Recognising an acidic helical surface on a PF08974 domain protein

A surface rich in carboxylates poses a particular problem: its charges are well solvated, and a binder must compensate for the water it displaces while finding nonpolar groups to bury. The site on this PF08974 domain protein from Bacillota was of that kind, with aspartates and glutamates interspersed among hydrophobic side chains on helices and adjoining loops. The binder was an antibody Fv, numbered here sequentially along each chain.

Target sequence: MKIDFDNKQMDLLNKIGFPFSLSEDLSDDDILLIDEKVSEYFQLNGIDNDRVNDIGFLCESIIDCIS

Starting design: VH: EVQLVQSGAEVKKPGESLKISCKGSGYRFNLYWIAWVRQMPGKGLEWMGMIFPRTLTTRYSPSFQGQVTISADKSITTAYLQWSSLKASDTAMYYCARSRRLFRGGMAYWGQGTLVTVSS VL: DIVMTQTPLSSPVTLGQPASISCRSSQSLEYSDGRIRLSWLQQRPGQPPRLLIYKASTRASGVPDRFSGSGAGTDFTLKISRVEAEDVGVYYCMQYFELPFTFGGGTKVEIK

A model of the two together, with the target as the first chain:
Amino acid sequence: MKIDFDNKQMDLLNKIGFPFSLSEDLSDDDILLIDEKVSEYFQLNGIDNDRVNDIGFLCESIIDCIS
Amino acid sequence: EVQLVQSGAEVKKPGESLKISCKGSGYRFNLYWIAWVRQMPGKGLEWMGMIFPRTLTTRYSPSFQGQVTISADKSITTAYLQWSSLKASDTAMYYCARSRRLFRGGMAYWGQGTLVTVSS
Amino acid sequence: DIVMTQTPLSSPVTLGQPASISCRSSQSLEYSDGRIRLSWLQQRPGQPPRLLIYKASTRASGVPDRFSGSGAGTDFTLKISRVEAEDVGVYYCMQYFELPFTFGGGTKVEIK
């Protein structure tokens, strides 16, 4: 599966870091790892004052792309 | 398959302590918030609070803050709901539940429930 | 806390006829991303709740297309186009816009 992430999505994904190229075809295992690490990032960084923040929205947009 | 399996029904007296459990399987337990929901007999649903097992961070509904303790043991993929001193008004069905992510998809996964009966 | 008000309390319906359930929130449930943080749950007798609808109008996996959700702002509706015997139970709206998450009081759907 090849996914065209936008610039903000790519910046976050690169900040998180993955052992594969995000711009090439992604295997099912690659997609699972993206889902796991982005979900963790959301839980740790994506919530302020009982609400979703901008980082959280970015994480959710990435999850939409891989769903 | 994501599963939440709760401990069995409890019959207790006022003033006794209780700890009920919710064991998660089929997913990475420490990466997702798990919530507790109360349903008093013949009544609706009440969100009590939740825990993030990786950090043990808890969030409580104001109505339940100080009334219960939510905890987790990630080594056995289990969340807990605990009372130090039960009241008759604690008689209810208790569910654990989980969404994929907070604020995104509601509560998609539910335990079978644990009936707690507190009577003198 | 966001108050969720559900009507009616009871909805007796004839088998095969539609049912409509209303839910009102005390504030908007929409973030700047345009997504509405409103879900509908079904609780059949003796069973745990089951997610039917999220984002106000998106059916959860495995939910029949006779269930539909609609609404925006603070007013939301769950419709069952043709009620079947298996649809008997209590239906709850739930907001997941902010903590604490809160539920409507429930609507009992029953066959008359």

All structures and binding effects described here, however reasonable they seem, were computed and never measured. A script chose the changes, and each variant was compared with the template, the best design up to that point. In the starting model, binder arginines paired with target acids, while heavy F103 and light Y31 lay against the target loop around V52.

The first variant, heavy R104F with light R35H, was predicted to leave binding about the same and was not kept. Heavy R104, in CDR-H3, gave up salt bridges to target E60 and D64, and the phenylalanine settled against V52, F57 and E60. Light R35, in CDR-L1, had also paired with target D64, whereas histidine found no lasting partner. New packing may have offset the lost charge pairs.

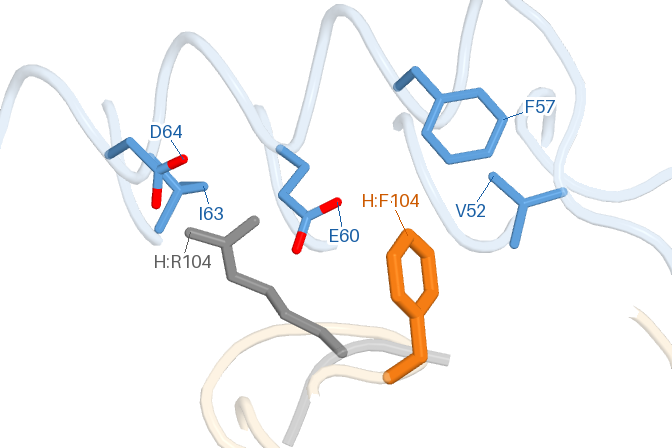
Heavy R104F near target V52, F57, E60 and D64, with the old side chain gray, the new one orange and target residues blue. These views use one predicted model apiece and draw its polar contacts as dashes; the discussion ignores those that don't recur across predictions.

Heavy R101K/L102I with light Y31R was predicted to impair binding. In the template, heavy R101 engaged target D35 and S39, heavy L102 touched target I47, and light Y31 covered target R51, V52 and F57. The variant could not be placed reliably, so the responsible change remained unknown.

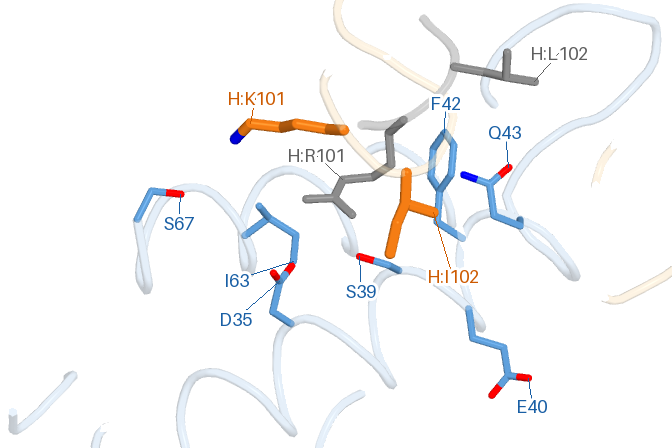
Heavy R101K/L102I, laid onto the template's pose, near target D35, S39, F42 and I63.

Impaired binding was also predicted for heavy R101Y with light R37L/L99S. These changes removed the arginines that had paired with target D35 and E60, along with the leucine resting on target D50. Losing complementary charge was a plausible cause, but no dependable structure emerged to support it.

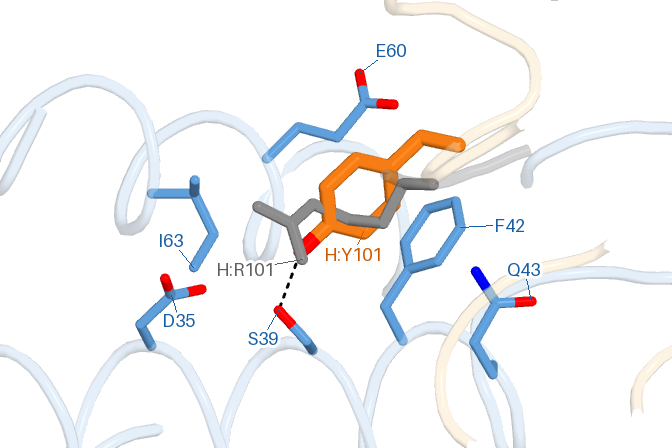
Heavy R101Y among target D35, S39, F42 and I63.

Heavy L31I with light F97Y made no appreciable difference to predicted binding. In CDR-H1, the isoleucine retained leucine's contact with target E36 but not E40, and in CDR-L3 either aromatic ring lay against target R51. Heavy R104 also lost its salt bridge to target E60, with no evident net cost.

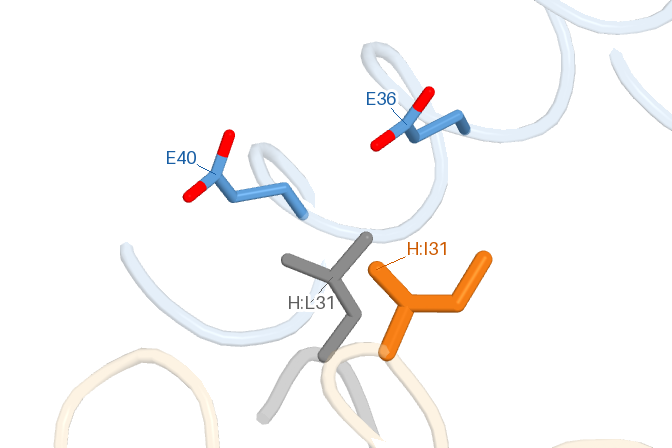
Heavy L31I beside target E36 and E40.

Heavy F52L/F103L was predicted to impair binding. The ring of heavy F52, in CDR-H2, had rested on target Q43 and L44, and that of heavy F103 on target I47, D50, R51 and V52. Leucine may have been too small at one or both sites, although the variant's placement was uncertain.

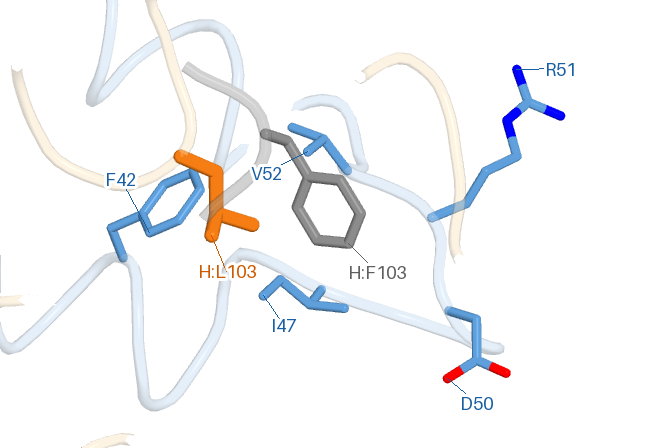
Heavy F103L near target F42, I47, D50, R51 and V52.

Heavy L31I/Y32R/W33Y, all in CDR-H1, was predicted to improve binding greatly and became the template. Heavy Y32 had lacked a stable partner, but arginine formed a salt bridge with target D35 and a hydrogen bond with S39. Where heavy W33 had only grazed target Q43 and I47, tyrosine packed against F42 and Q43. Heavy I31 lay on target D35 and E36. The Fv also shifted, with heavy R101 switching from target D35 to D64 and light R35 releasing D64. The added charge and a better-fitting ring probably helped, though neither was tested alone.

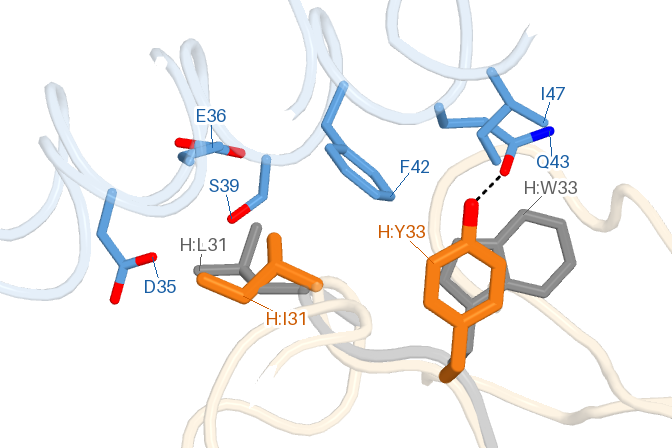
Heavy L31I/W33Y near target D35, E36, F42 and Q43, with the old binder laid onto the new pose.

Light L99K was predicted to impair binding severely. This CDR-L3 leucine had lain against target D50, and the two backbones shared a hydrogen bond. Lysine might seem a natural partner for aspartate, yet it yielded no credible arrangement of the complex. Nonpolar packing around the backbone bond may have mattered more than charge.

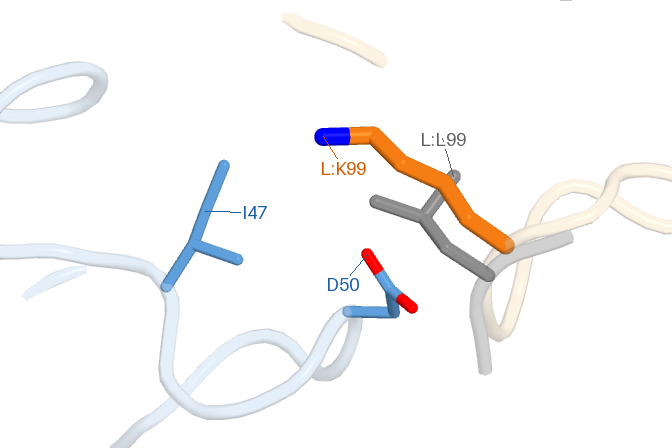
Light L99K beside target I47 and D50.

Heavy R104F, now made alone, was predicted to improve binding and was carried forward. Arginine had formed a salt bridge with target D64. Phenylalanine instead reached target V52 and F57 while preserving the backbone hydrogen bond to E60, suggesting that covering this hydrophobic patch was worth more than the ion pair. Its earlier neutral showing could have reflected either the accompanying light R35H or the different template.

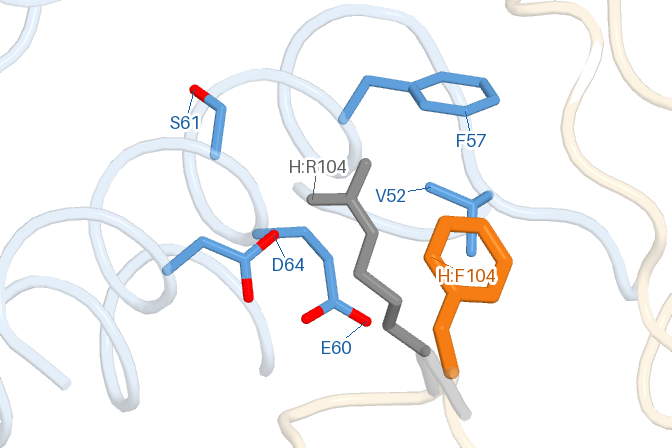
Heavy R104F among target V52, F57, E60 and D64.

A large impairment of binding was predicted for heavy R59L. The CDR-H2 arginine had paired with target D50, whereas leucine merely brushed I47. Backbone hydrogen bonds to target S39 and Q43 disappeared as well, so the arginine may have helped to seat the neighbouring loops.

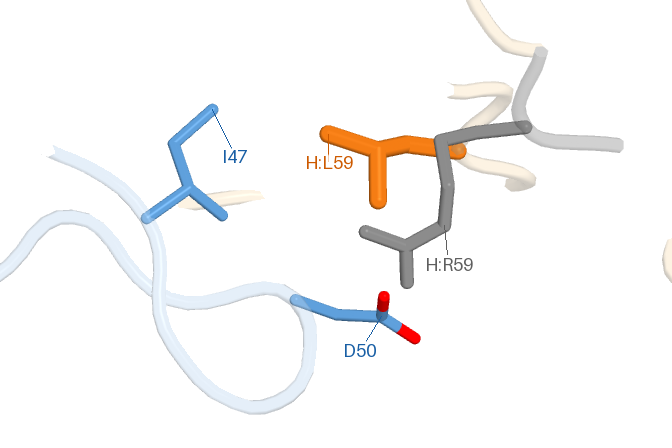
Heavy R59L near target I47 and D50.

Heavy I31H/R32N was predicted to impair binding. Histidine kept isoleucine's contact with target E36 but lost S39, and the short, neutral asparagine reproduced neither of arginine's bonds to target D35 and S39. Heavy R100 took over the pairing with target D35, apparently without making up the loss.

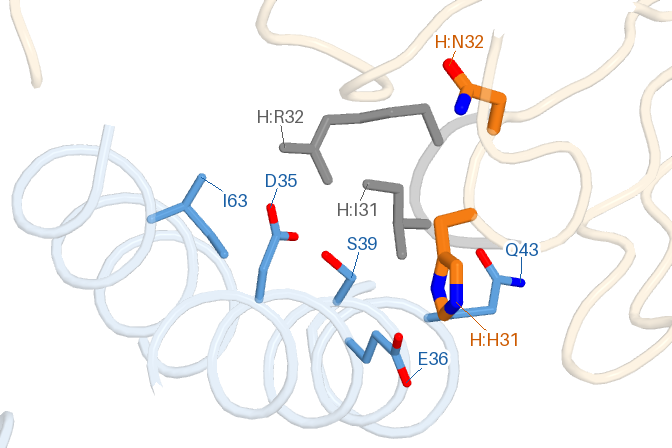
Heavy I31H/R32N beside target D35, E36 and S39.

Heavy F103Y was predicted to impair binding sharply. Phenylalanine had nestled among target F42, I47 and V52, with its backbone bonded to E60. Tyrosine retained only the F42 and V52 contacts, and the Fv moved. The added hydroxyl probably fitted poorly in this nonpolar setting.

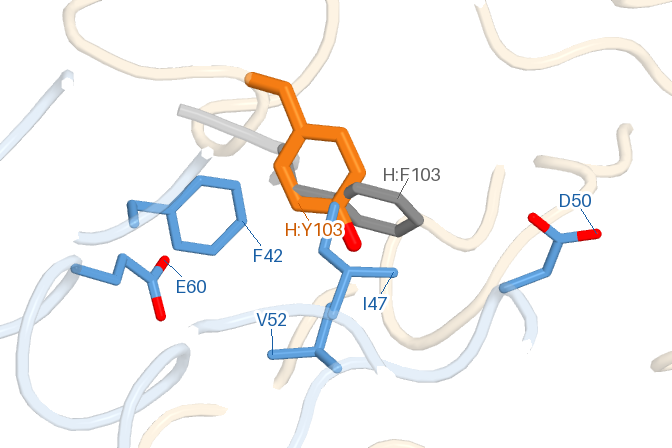
Heavy F103Y among target F42, I47, V52 and E60.

For heavy F52W/L102Y, the prediction was impaired binding. Heavy F52 had touched target F42, Q43 and I47, but tryptophan kept only Q43. Heavy L102 had fitted among target S39, F42, C59, E60 and I63, whereas tyrosine lay against E60 and D64, hydrogen bonding to the latter. One or both replacements seemed too bulky for the original seat.

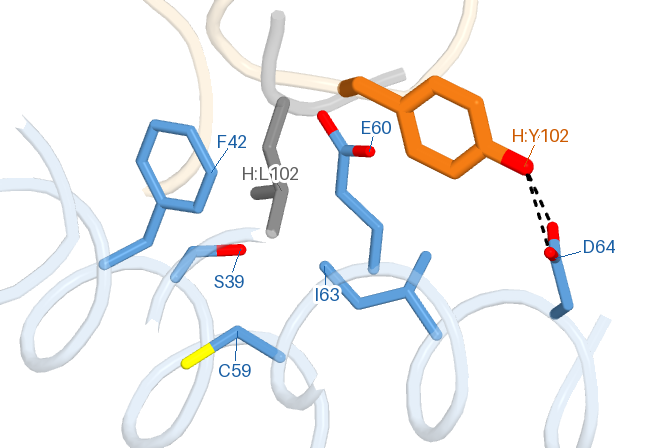
Heavy L102Y near target S39, F42, E60, I63 and D64.

Heavy F104L was predicted to impair binding greatly. Leucine lay against target E60 and D64, losing the ring's contacts with V52 and F57 and the backbone bond to E60. Hydrophobicity alone therefore appeared insufficient without the reach and flat face of phenylalanine.

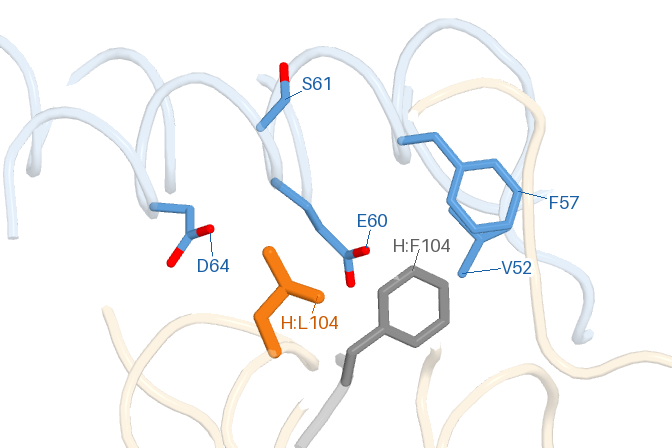
Heavy F104L near target V52, F57, E60 and D64.

Heavy R59E with light D33E/F97Y was predicted to impair binding by a wide margin. In the template, heavy R59 paired with target D50, light D33 skimmed target F57, and light F97 rested on target R51. No trustworthy complex was obtained. Charge reversal beside target D50 was the likeliest cause, given the cost of heavy R59L, but it was not isolated.

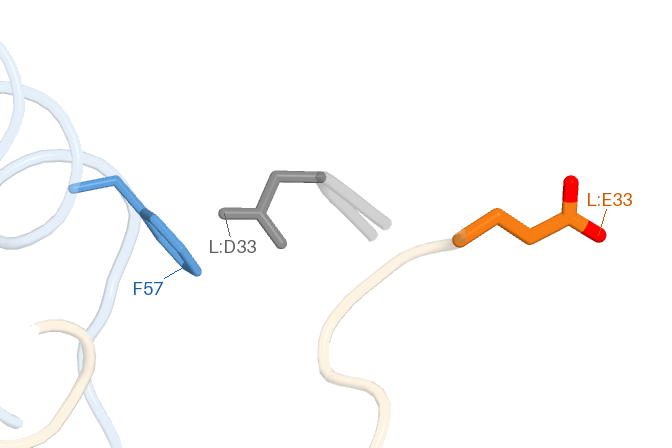
Light D33E, laid onto the template's pose, beside target F57.

Heavy R28N/R54S/F103N was predicted to impair binding. Heavy N28 lost the arginine's hold on target L32 and E36, and heavy S54 replaced a salt bridge to target E40 with a hydrogen bond. Heavy N103 left the target's F42, I47 and V52 cluster and scarcely reached E60. That lost nonpolar packing was a likely contributor, although the three effects could not be separated.

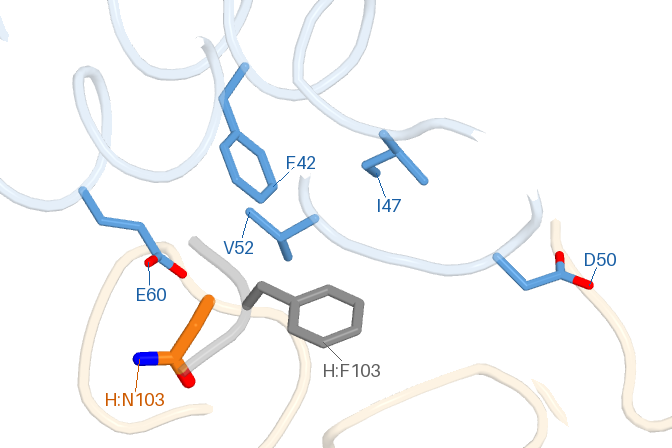
Heavy F103N near target F42, I47, V52 and E60.

Heavy R54S/T55D, in CDR-H2, was predicted to improve binding and became the template. Serine again hydrogen bonded to target E40 in place of the salt bridge. Aspartate lost threonine's contact with target L44 but hydrogen bonded to Q43, as heavy Y33 now did too. Short polar groups may have suited this stretch of helix, though the contacts did not fully explain why a more negative loop was favoured on an acidic target.

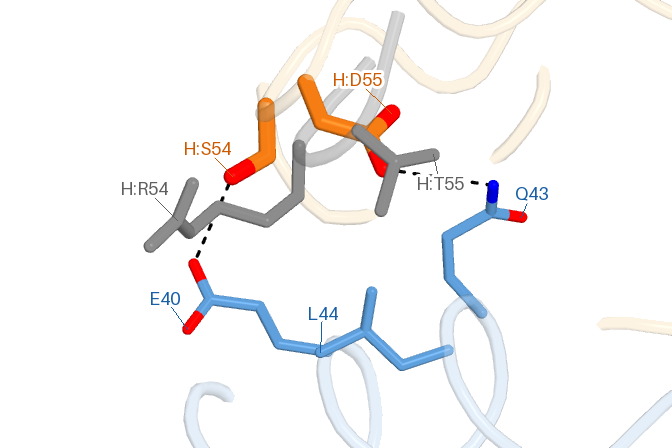
Heavy R54S/T55D beside target E40, Q43 and L44.

With heavy I31L/T57D, predicted binding was essentially unchanged, and the template stood. Leucine added target S39 and E40 to isoleucine's contacts with D35 and E36, while aspartate, like threonine, hydrogen bonded to target Q43. The broader contact brought no evident benefit.

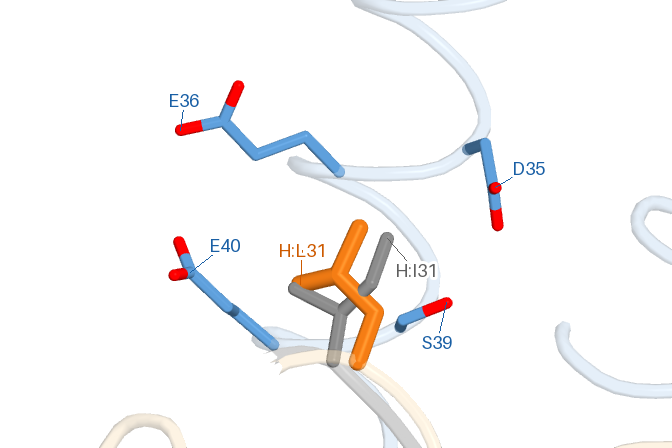
Heavy I31L near target D35, E36, S39 and E40.

The best design overall thus carried heavy L31I/Y32R/W33Y/R54S/T55D/R104F with an unaltered light chain. Its interface was modelled with confidence, and it was predicted to bind far better than the starting design.

Final design: VH: EVQLVQSGAEVKKPGESLKISCKGSGYRFNIRYIAWVRQMPGKGLEWMGMIFPSDLTTRYSPSFQGQVTISADKSITTAYLQWSSLKASDTAMYYCARSRRLFFGGMAYWGQGTLVTVSS VL: DIVMTQTPLSSPVTLGQPASISCRSSQSLEYSDGRIRLSWLQQRPGQPPRLLIYKASTRASGVPDRFSGSGAGTDFTLKISRVEAEDVGVYYCMQYFELPFTFGGGTKVEIK

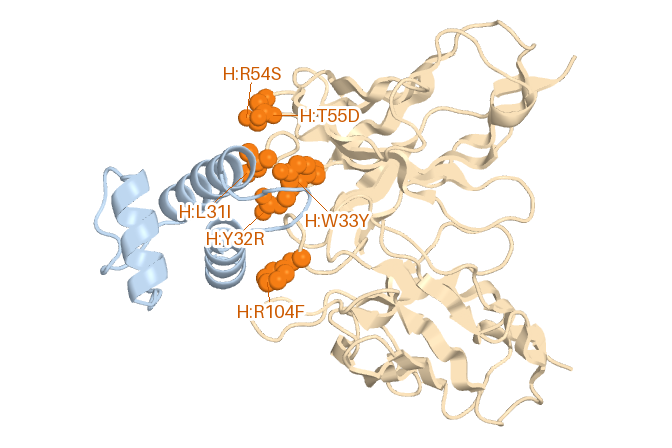
The final complex, with the target pale blue, the binder pale orange and the side chains that differ from the start as orange spheres.

Taken together, the predictions favoured a closely fitted hydrophobic centre in CDR-H3, with heavy L102 against target F42 and heavy F103 among target F42, I47 and V52. Phenylalanine was also preferred at heavy 104, although in the final model it contacted only target E60. Around this centre, heavy R28, R32 and R101 paired with target E36, D35 and D64, respectively. Arginine was favoured at heavy 59 too, where it first met target D50 and finally Q43 and I47. Target E40 and Q43 were served by hydrogen bonds from heavy Y33, S54, D55 and T57, while light Y31, F97, E98 and L99 held the target loop from D50 to V52.

Heavy 31 appeared to accept either leucine or isoleucine. The clearest things to avoid were a polar group at heavy 103, leucine in place of the ring at heavy 104, loss of the arginine at heavy 59 and lysine at light 99, with a milder warning against enlarging heavy 52 and 102 together. Even on this acidic surface, the predictions favoured positive charge only at particular positions, and well-fitted nonpolar or hydrogen-bonding side chains elsewhere.